The target is a YugN-like family protein from Paenibacillus.

Target sequence: MIIENTGLNGLTSDLAHLDESAEKIGFVRWQWEYYRAVYDLKFEDRANHAEYFLRISTRAIEGKLESPHAVLQLETVFIGRATFPHGIEYESPVPQQILNAATQRLQELKKLLA

Starting minibinder: SLVEAIKRILRNRDILRSAGLYEDENGEFRIKIRLRSGEELVIRLTREQFEELREFKLALMDGYDPEQ

The two are predicted to dock like this:
Amino acid sequence: MIIENTGLNGLTSDLAHLDESAEKIGFVRWQWEYYRAVYDLKFEDRANHAEYFLRISTRAIEGKLESPHAVLQLETVFIGRATFPHGIEYESPVPQQILNAATQRLQELKKLLA
Amino acid sequence: SLVEAIKRILRNRDILRSAGLYEDENGEFRIKIRLRSGEELVIRLTREQFEELREFKLALMDGYDPEQ
Repeated sequence: MIIENTGLNGLTSDLAHLDESAEKIGFVRWQWEYYRAVYDLKFEDRANHAEYFLRISTRAIEGKLESPHAVLQLETVFIGRATFPHGIEYESPVPQQILNAATQRLQELKKLLA
Repeated sequence: SLVEAIKRILRNRDILRSAGLYEDENGEFRIKIRLRSGEELVIRLTREQFEELREFKLALMDGYDPEQ
């Protein structure tokens, strides 16, 4: 699902600061290329043997990855159920406790990028 | 093939921490792979390998495996 009204969509940061801030929260810059990067954070629901990925999409608006001075714009934020071994699917509902935890992590990231 | 081996790594979240494609200072195409072990691999690619892996990575970023 798309998580709206996070206050992150449209924020910009240089890559060095974004990577540092994301790492402090637990995000990993999972896949990237010159102009796009996704930052993922895994949540486990052990009771239901399910995993969820919180994904922040980003795009370079100035420069190219991995220049530390490249300016990335944060865009759509997604959360979905992990499919083994590599996918995310968005048809399964996300448990409210997972959504709450994800929202908290997004607000922490926003504070670091402010 | 090298591309197929790299694709297997890229889709394996238990092994892969982070991966990205880039062109180095000499204009050579490369993929940098950081494993959860802490090991880093940097592999030189031909233009054709680079373009195929880039297309595959863009699909993974969008949340699906185009070869699944």

Every structure and outcome here is computed by a predictive model, not measured.

Step 1. Does binding get better or worse with L21Y and Y22F?

Result: Neither, by prediction, so the starting design remains the current lead. In the binder's first strand, position 21 keeps its backbone hydrogen bond to target Trp32, a bond that needs no particular side chain. Binder Phe22 lies against target Trp32 and Tyr34, while binder Arg34 loses its salt bridge to target Glu66 and binder Leu10 its backbone bond to target Gln31.

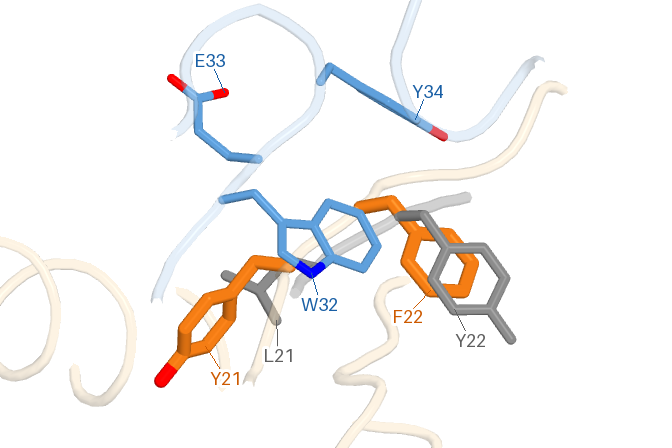
L21Y and Y22F near target Trp32, Glu33 and Tyr34, with old side chains gray, new ones orange and target residues blue. In every panel, a dashed line is a polar contact in that particular model; the text counts only contacts that most of the models share.

Step 2. Should the R13Y variant bind worse than the current lead?

Result: No, it is predicted to bind about as well, and the lead stands. In a binder loop, Arg13 forms a salt bridge with target Asp40 but sits near the positive target Arg55. Tyrosine removes both charge interactions, bonds to Asp40's backbone and keeps the packing against target Trp30 and Phe53. The gains and losses may cancel.

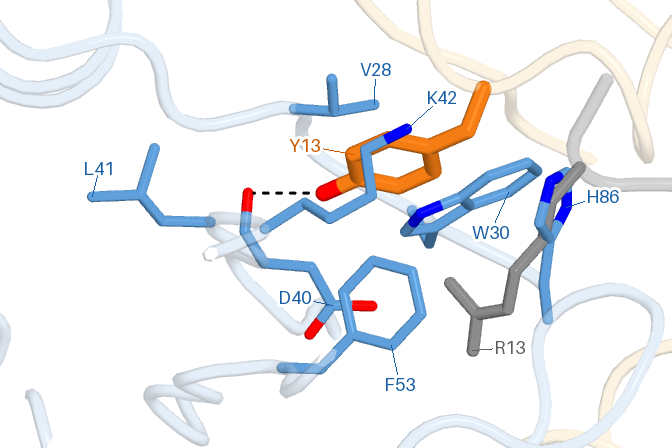
R13Y among target Val28, Trp30, Asp40, Lys42, Phe53 and His86.

Step 3. Would A19F be expected to raise or lower binding?

Result: Neither; modelled binding holds level, and the edit is left out. This first-strand position keeps its backbone bonds to target Trp30 and Trp32. The new ring leans on target Trp30 and Gln31 and the binder shifts, with no evident benefit from the added bulk.

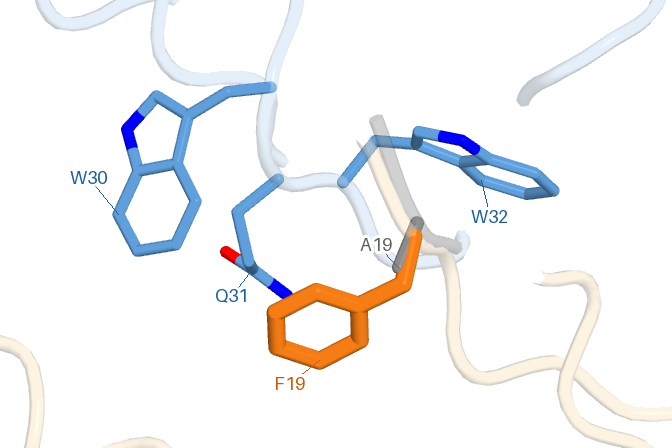
A19F beside target Trp30, Gln31 and Trp32.

Step 4. Is binding better or worse with L58N?

Result: Better, the model predicts, and this becomes the current lead. In the binder's second helix, Leu58 rests against target Arg36, whereas asparagine forms a hydrogen bond with it. An amide oxygen is a good acceptor for arginine, which may explain the gain.

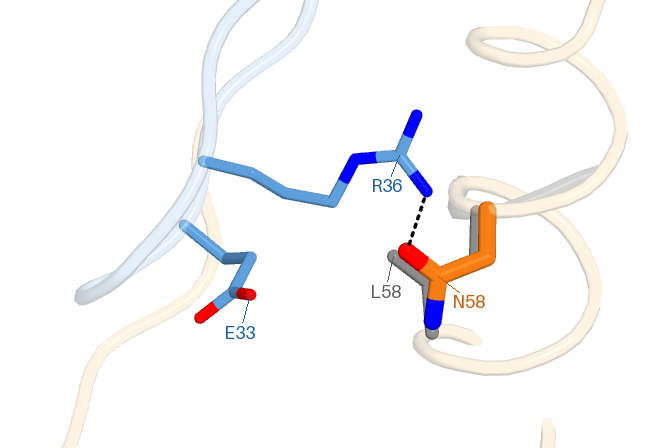
L58N with target Glu33 and Arg36.

Step 5. Should K57I together with N58L weaken binding?

Result: No, predicted binding improves, and both edits carry forward. Binder Lys57, in the second helix, hydrogen-bonds to target Gln31 and the Trp32 backbone, while isoleucine only grazes them. The restored binder Leu58 trades asparagine's hydrogen bond for packing against target Glu33 and Arg36.

The new lead differs from the start only by K57I, so that edit accounts for the gain over the start. Perhaps lysine's bonds do not repay the cost of partly burying its charge.

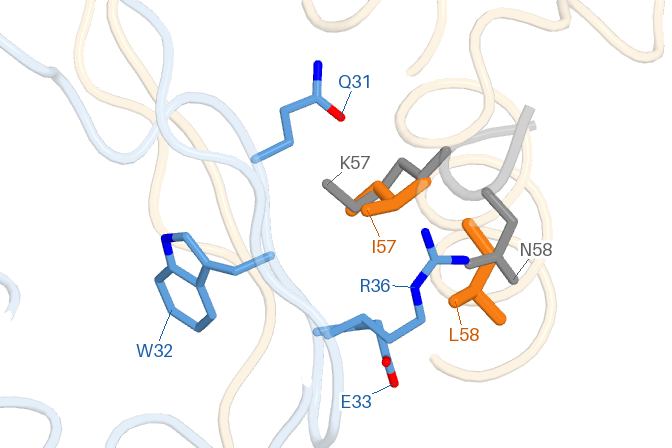
K57I and N58L with target Gln31, Trp32, Glu33 and Arg36.

Step 6. Would G20W with L21V raise or lower binding?

Result: Lower it sharply, by prediction, so both are dropped. In the lead's first strand, Gly20 lightly contacts target Trp32, and Leu21 pairs with that residue's backbone. The variant cannot be placed reliably on the target. Tryptophan may crowd the strand pairing, though valine could contribute too.

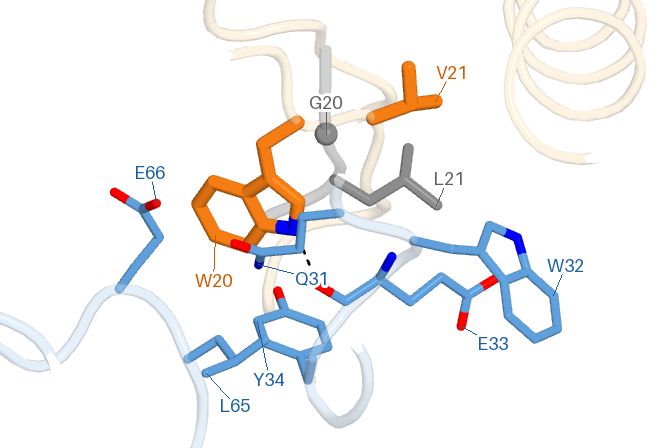
G20W and L21V near target Gln31, Trp32, Glu33 and Tyr34.

Step 7. Does binding get better or worse with R54A and I57A?

Result: Much worse in the model, and the lead is unchanged. Binder Arg54 packs against target Glu33 and pairs with its charge, and alanine does neither. The binder settles differently, with its Ala57 against target Trp32. Trimming both side chains plausibly leaves the second helix poorly supported.

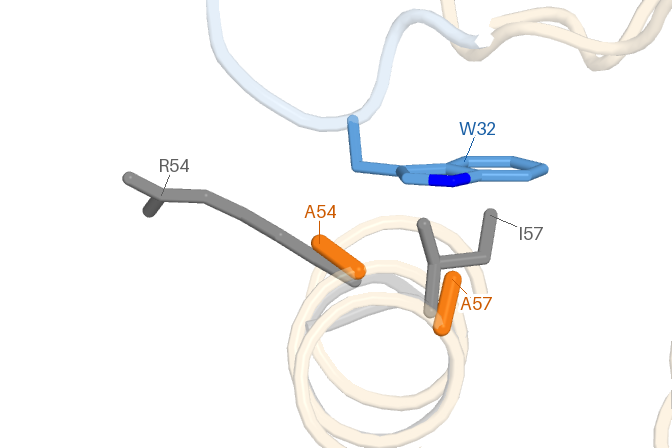
R54A and I57A by target Trp32, with the old binder laid onto the new pose.

Step 8. Should a variant with D62N and Q68T bind worse than the current lead?

Result: Yes, far worse by prediction, so it is set aside. Binder Asp62, in the second helix, makes a salt bridge with target Arg36 that neutral asparagine cannot. At the binder's tail, position 68 goes from brushing target His86 to brushing Phe84 and Pro85. The lost charge pair is the likelier cause, but it is not tested alone.

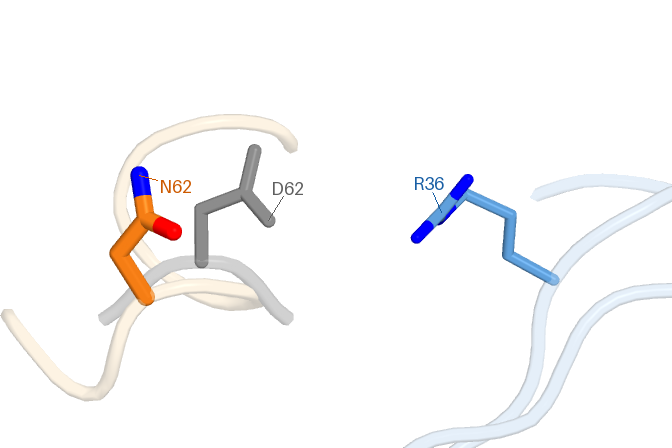
D62N beside target Arg36.

Step 9. Is L10D expected to raise or lower binding?

Result: It lowers computed binding greatly, and leucine stays. Leu10, in the binder's first helix, bonds through its backbone to target Gln31. Aspartate lies against target Trp30 instead, and the binder moves. Step 1 loses the same bond harmlessly, so the trouble may be putting a charge where a hydrophobic side chain fits.

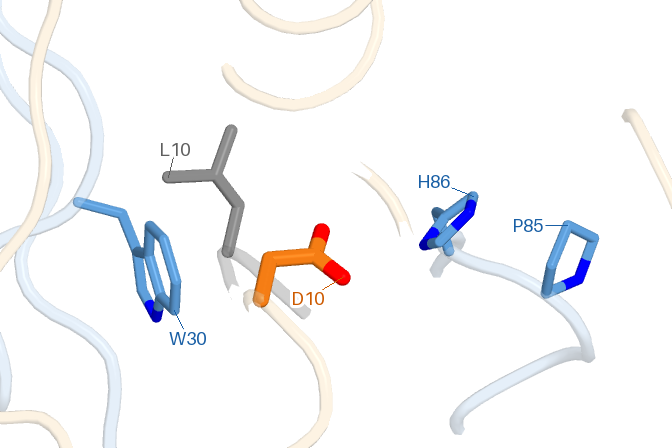
L10D near target Trp30, Pro85 and His86, with the old binder laid onto the new pose.

Step 10. Does the L16M variant hold the target more tightly or more loosely?

Result: Neither, according to the model, so the lead keeps leucine. This binder loop residue rests on target Gln31, and flexible methionine also reaches target Trp30. Meanwhile binder Arg13 leaves target Ile88. The two hydrophobic side chains seem to serve about equally well.

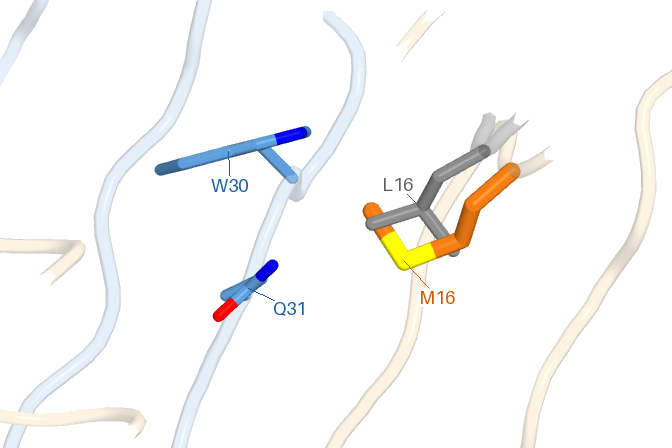
L16M with target Trp30 and Gln31.

Step 11. Should I57L bind worse than the current lead?

Result: Yes, predicted binding falls a long way, and isoleucine is retained. Binder Leu57 makes fuller contact with target Gln31, but nearby binder Leu60 comes off target Trp30, and binder Arg13 off target Ile88. Leucine and isoleucine are the same size and branch at different carbons, so shape appears to matter here beyond hydrophobicity.

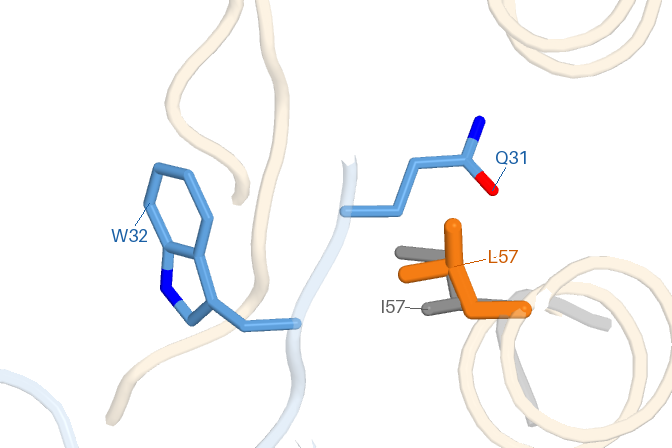
I57L beside target Gln31 and Trp32.

Step 12. Would G20D plus E23R raise or lower binding?

Result: Lower it steeply, the model suggests, and neither is kept. In the lead's first strand, Glu23 hydrogen-bonds to target Tyr34 and forms a salt bridge with target Lys64. Arginine could repel that lysine, while aspartate at binder position 20 adds bulk and charge near target Trp32. Both are guesses, since no dependable bound arrangement emerges.

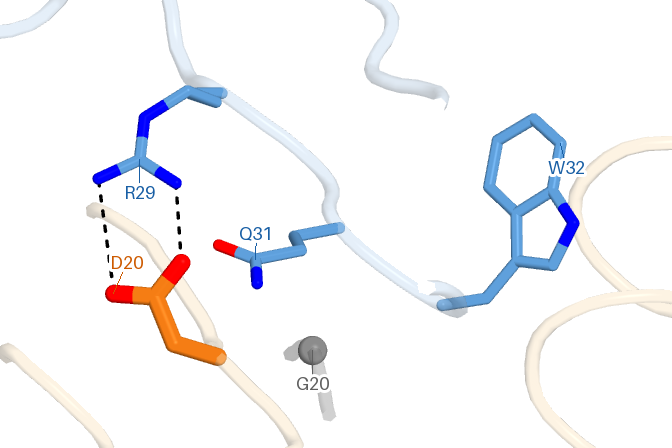
G20D near target Arg29, Gln31 and Trp32.

Step 13. Is binding better or worse with R13M and S18V?

Result: Far worse, as computed, so the lead stands. Binder Arg13 contacts target Trp30, Asp40, Phe53 and Ile88, and Ser18, in the binder's first strand, also lies on Trp30. The model is unsure where the variant sits. Tyrosine is tolerated at position 13, so lost charge alone is a poor explanation. Methionine's lack of a flat, hydrogen-bonding end may matter, or valine may fit badly.

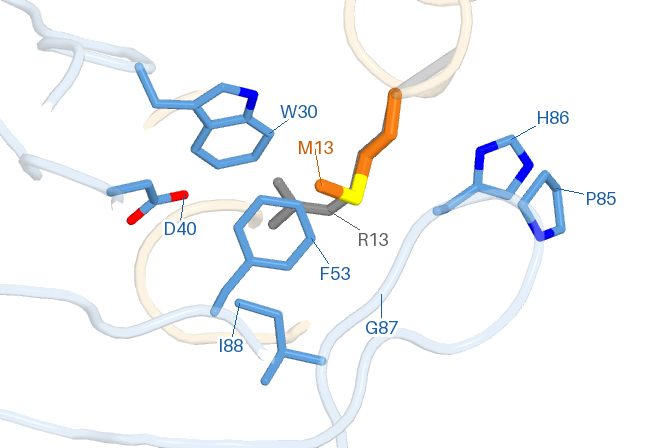
R13M among target Trp30, Asp40, Phe53 and Ile88, with the variant laid onto the earlier design's pose.

Step 14. Should K32Q with I57Y weaken binding?

Result: Yes, a large drop is predicted, and both are discarded. In the binder's second strand, glutamine gives up Lys32's salt bridge to target Glu66. Binder Tyr57 gains packing and hydrogen bonds with target Gln31 and Trp32, but binder Leu10 loses its bond to Gln31 and binder Leu21 leaves target Glu33. The missing charge, the bulky ring or both could be responsible.

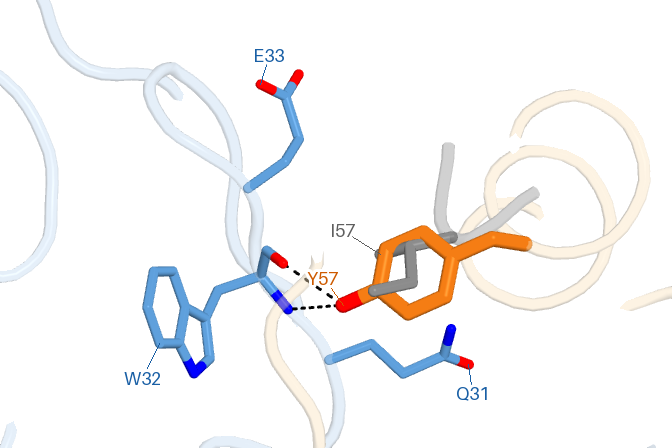
I57Y with target Gln31, Trp32 and Glu33.

Step 15. Would F29P and F50A be expected to raise or lower binding?

Result: Raise it, by prediction, and both join the current lead. Binder Phe50, in the second helix, presses on target Tyr34, which alanine hardly reaches. Position 29, in the binder's second strand, only skims Tyr34 before and after. Binder Leu21 and Arg54 now close in on that tyrosine, although binder Glu23 loses its hydrogen bond to it and Arg54 its salt bridge to target Glu33. Removing bulk may let Tyr34 nestle in better, but neither edit can be credited alone.

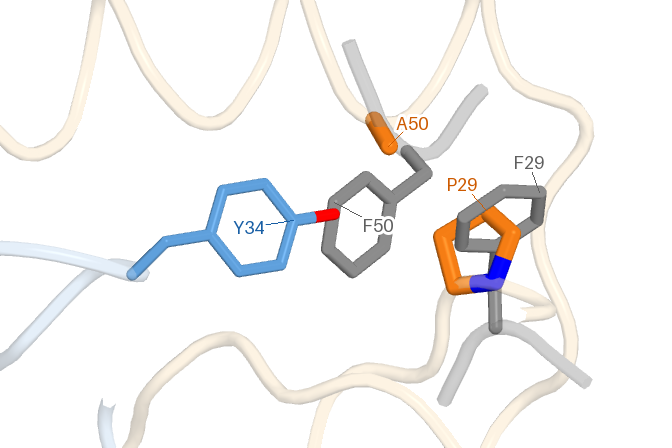
F50A and F29P around target Tyr34.

Step 16. Does binding get better or worse with L10Y and D65E?

Result: Worse in the model, so neither is adopted. Binder Tyr10 still touches target Gln31 but lacks the backbone bond. In the binder's tail, Asp65 hydrogen-bonds to target His86, whereas the longer glutamate lies against target Phe78. Binder Arg13 also loses its packing with target Trp30 and its salt bridge to Asp40, suggesting a disturbance beyond the edited sites.

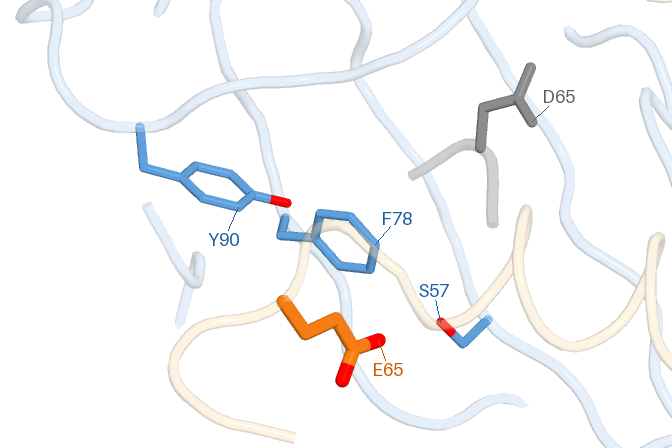
D65E near target Ser57, Phe78 and Tyr90, with the old binder laid onto the new pose.

Step 17. Should a variant with L10E and Y22W bind worse than the current lead?

Result: Yes, it is expected to bind much worse, and the lead holds. Binder Trp22 keeps tyrosine's contact with target Glu66, adds a hydrogen bond to it and reaches target Gln31. Binder position 10, however, moves from target Gln31 to Trp30 as the binder repositions. The resemblance to L10D points toward the negative charge, without clearing Y22W.

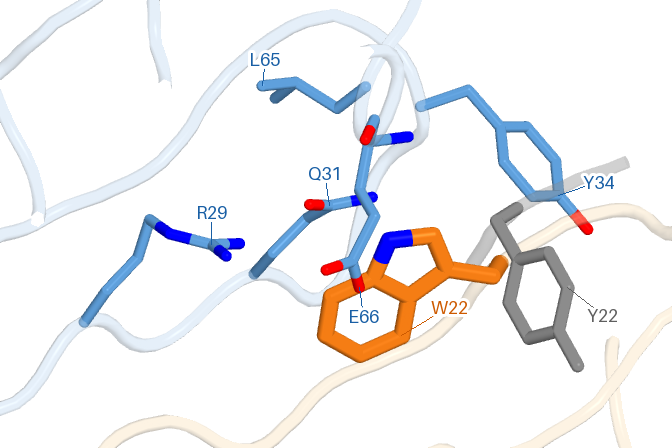
Y22W with target Arg29, Gln31, Tyr34, Leu65 and Glu66.

The best design overall comes from step 15 and carries F29P, F50A and K57I. It is predicted to bind far better than the start, with a confidently modelled interface.

Final sequence: SLVEAIKRILRNRDILRSAGLYEDENGEPRIKIRLRSGEELVIRLTREQAEELREFILALMDGYDPEQ

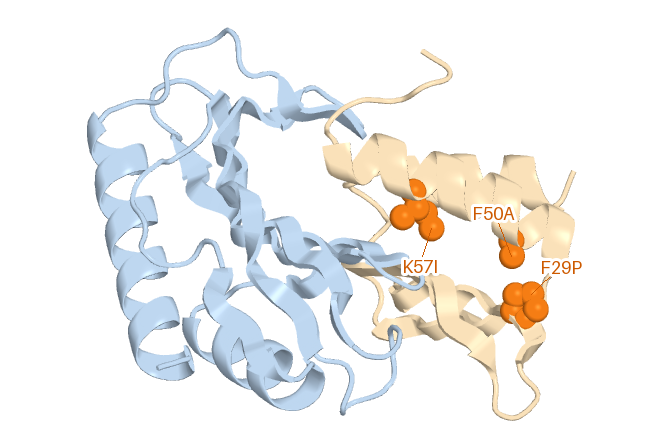
The final complex, with the target pale blue, the binder pale orange and side chains that differ from the start as orange spheres.

So what does this target want? The predictions favor a binder strand whose positions 19 and 21 pair with the backbone of target Trp30 and Trp32. Both accept aromatic side chains without benefit. Alongside, the second helix supplies hydrophobic Ile57, Leu58, Leu60 and Met61 to cover the target from Trp30 to Val38. Position 57 is selective, preferring isoleucine to both lysine and leucine. Near target Tyr34, proline and alanine at binder positions 29 and 50, taken together, do better than two phenylalanines.

Around this core, the predictions favor leucine at binder position 10, and arginine or tyrosine at 13 to meet target Trp30, Asp40 and Phe53. The best design also keeps binder Glu23 with target Lys64, binder Lys32 with target Glu66, and binder Asp65 with target His86. Be wary of changing these, or binder Gly20, Arg54 and Asp62, although that evidence comes only from paired edits. Avoid acidic side chains at binder position 10, and do not assume that a larger side chain with more contacts will improve predicted binding.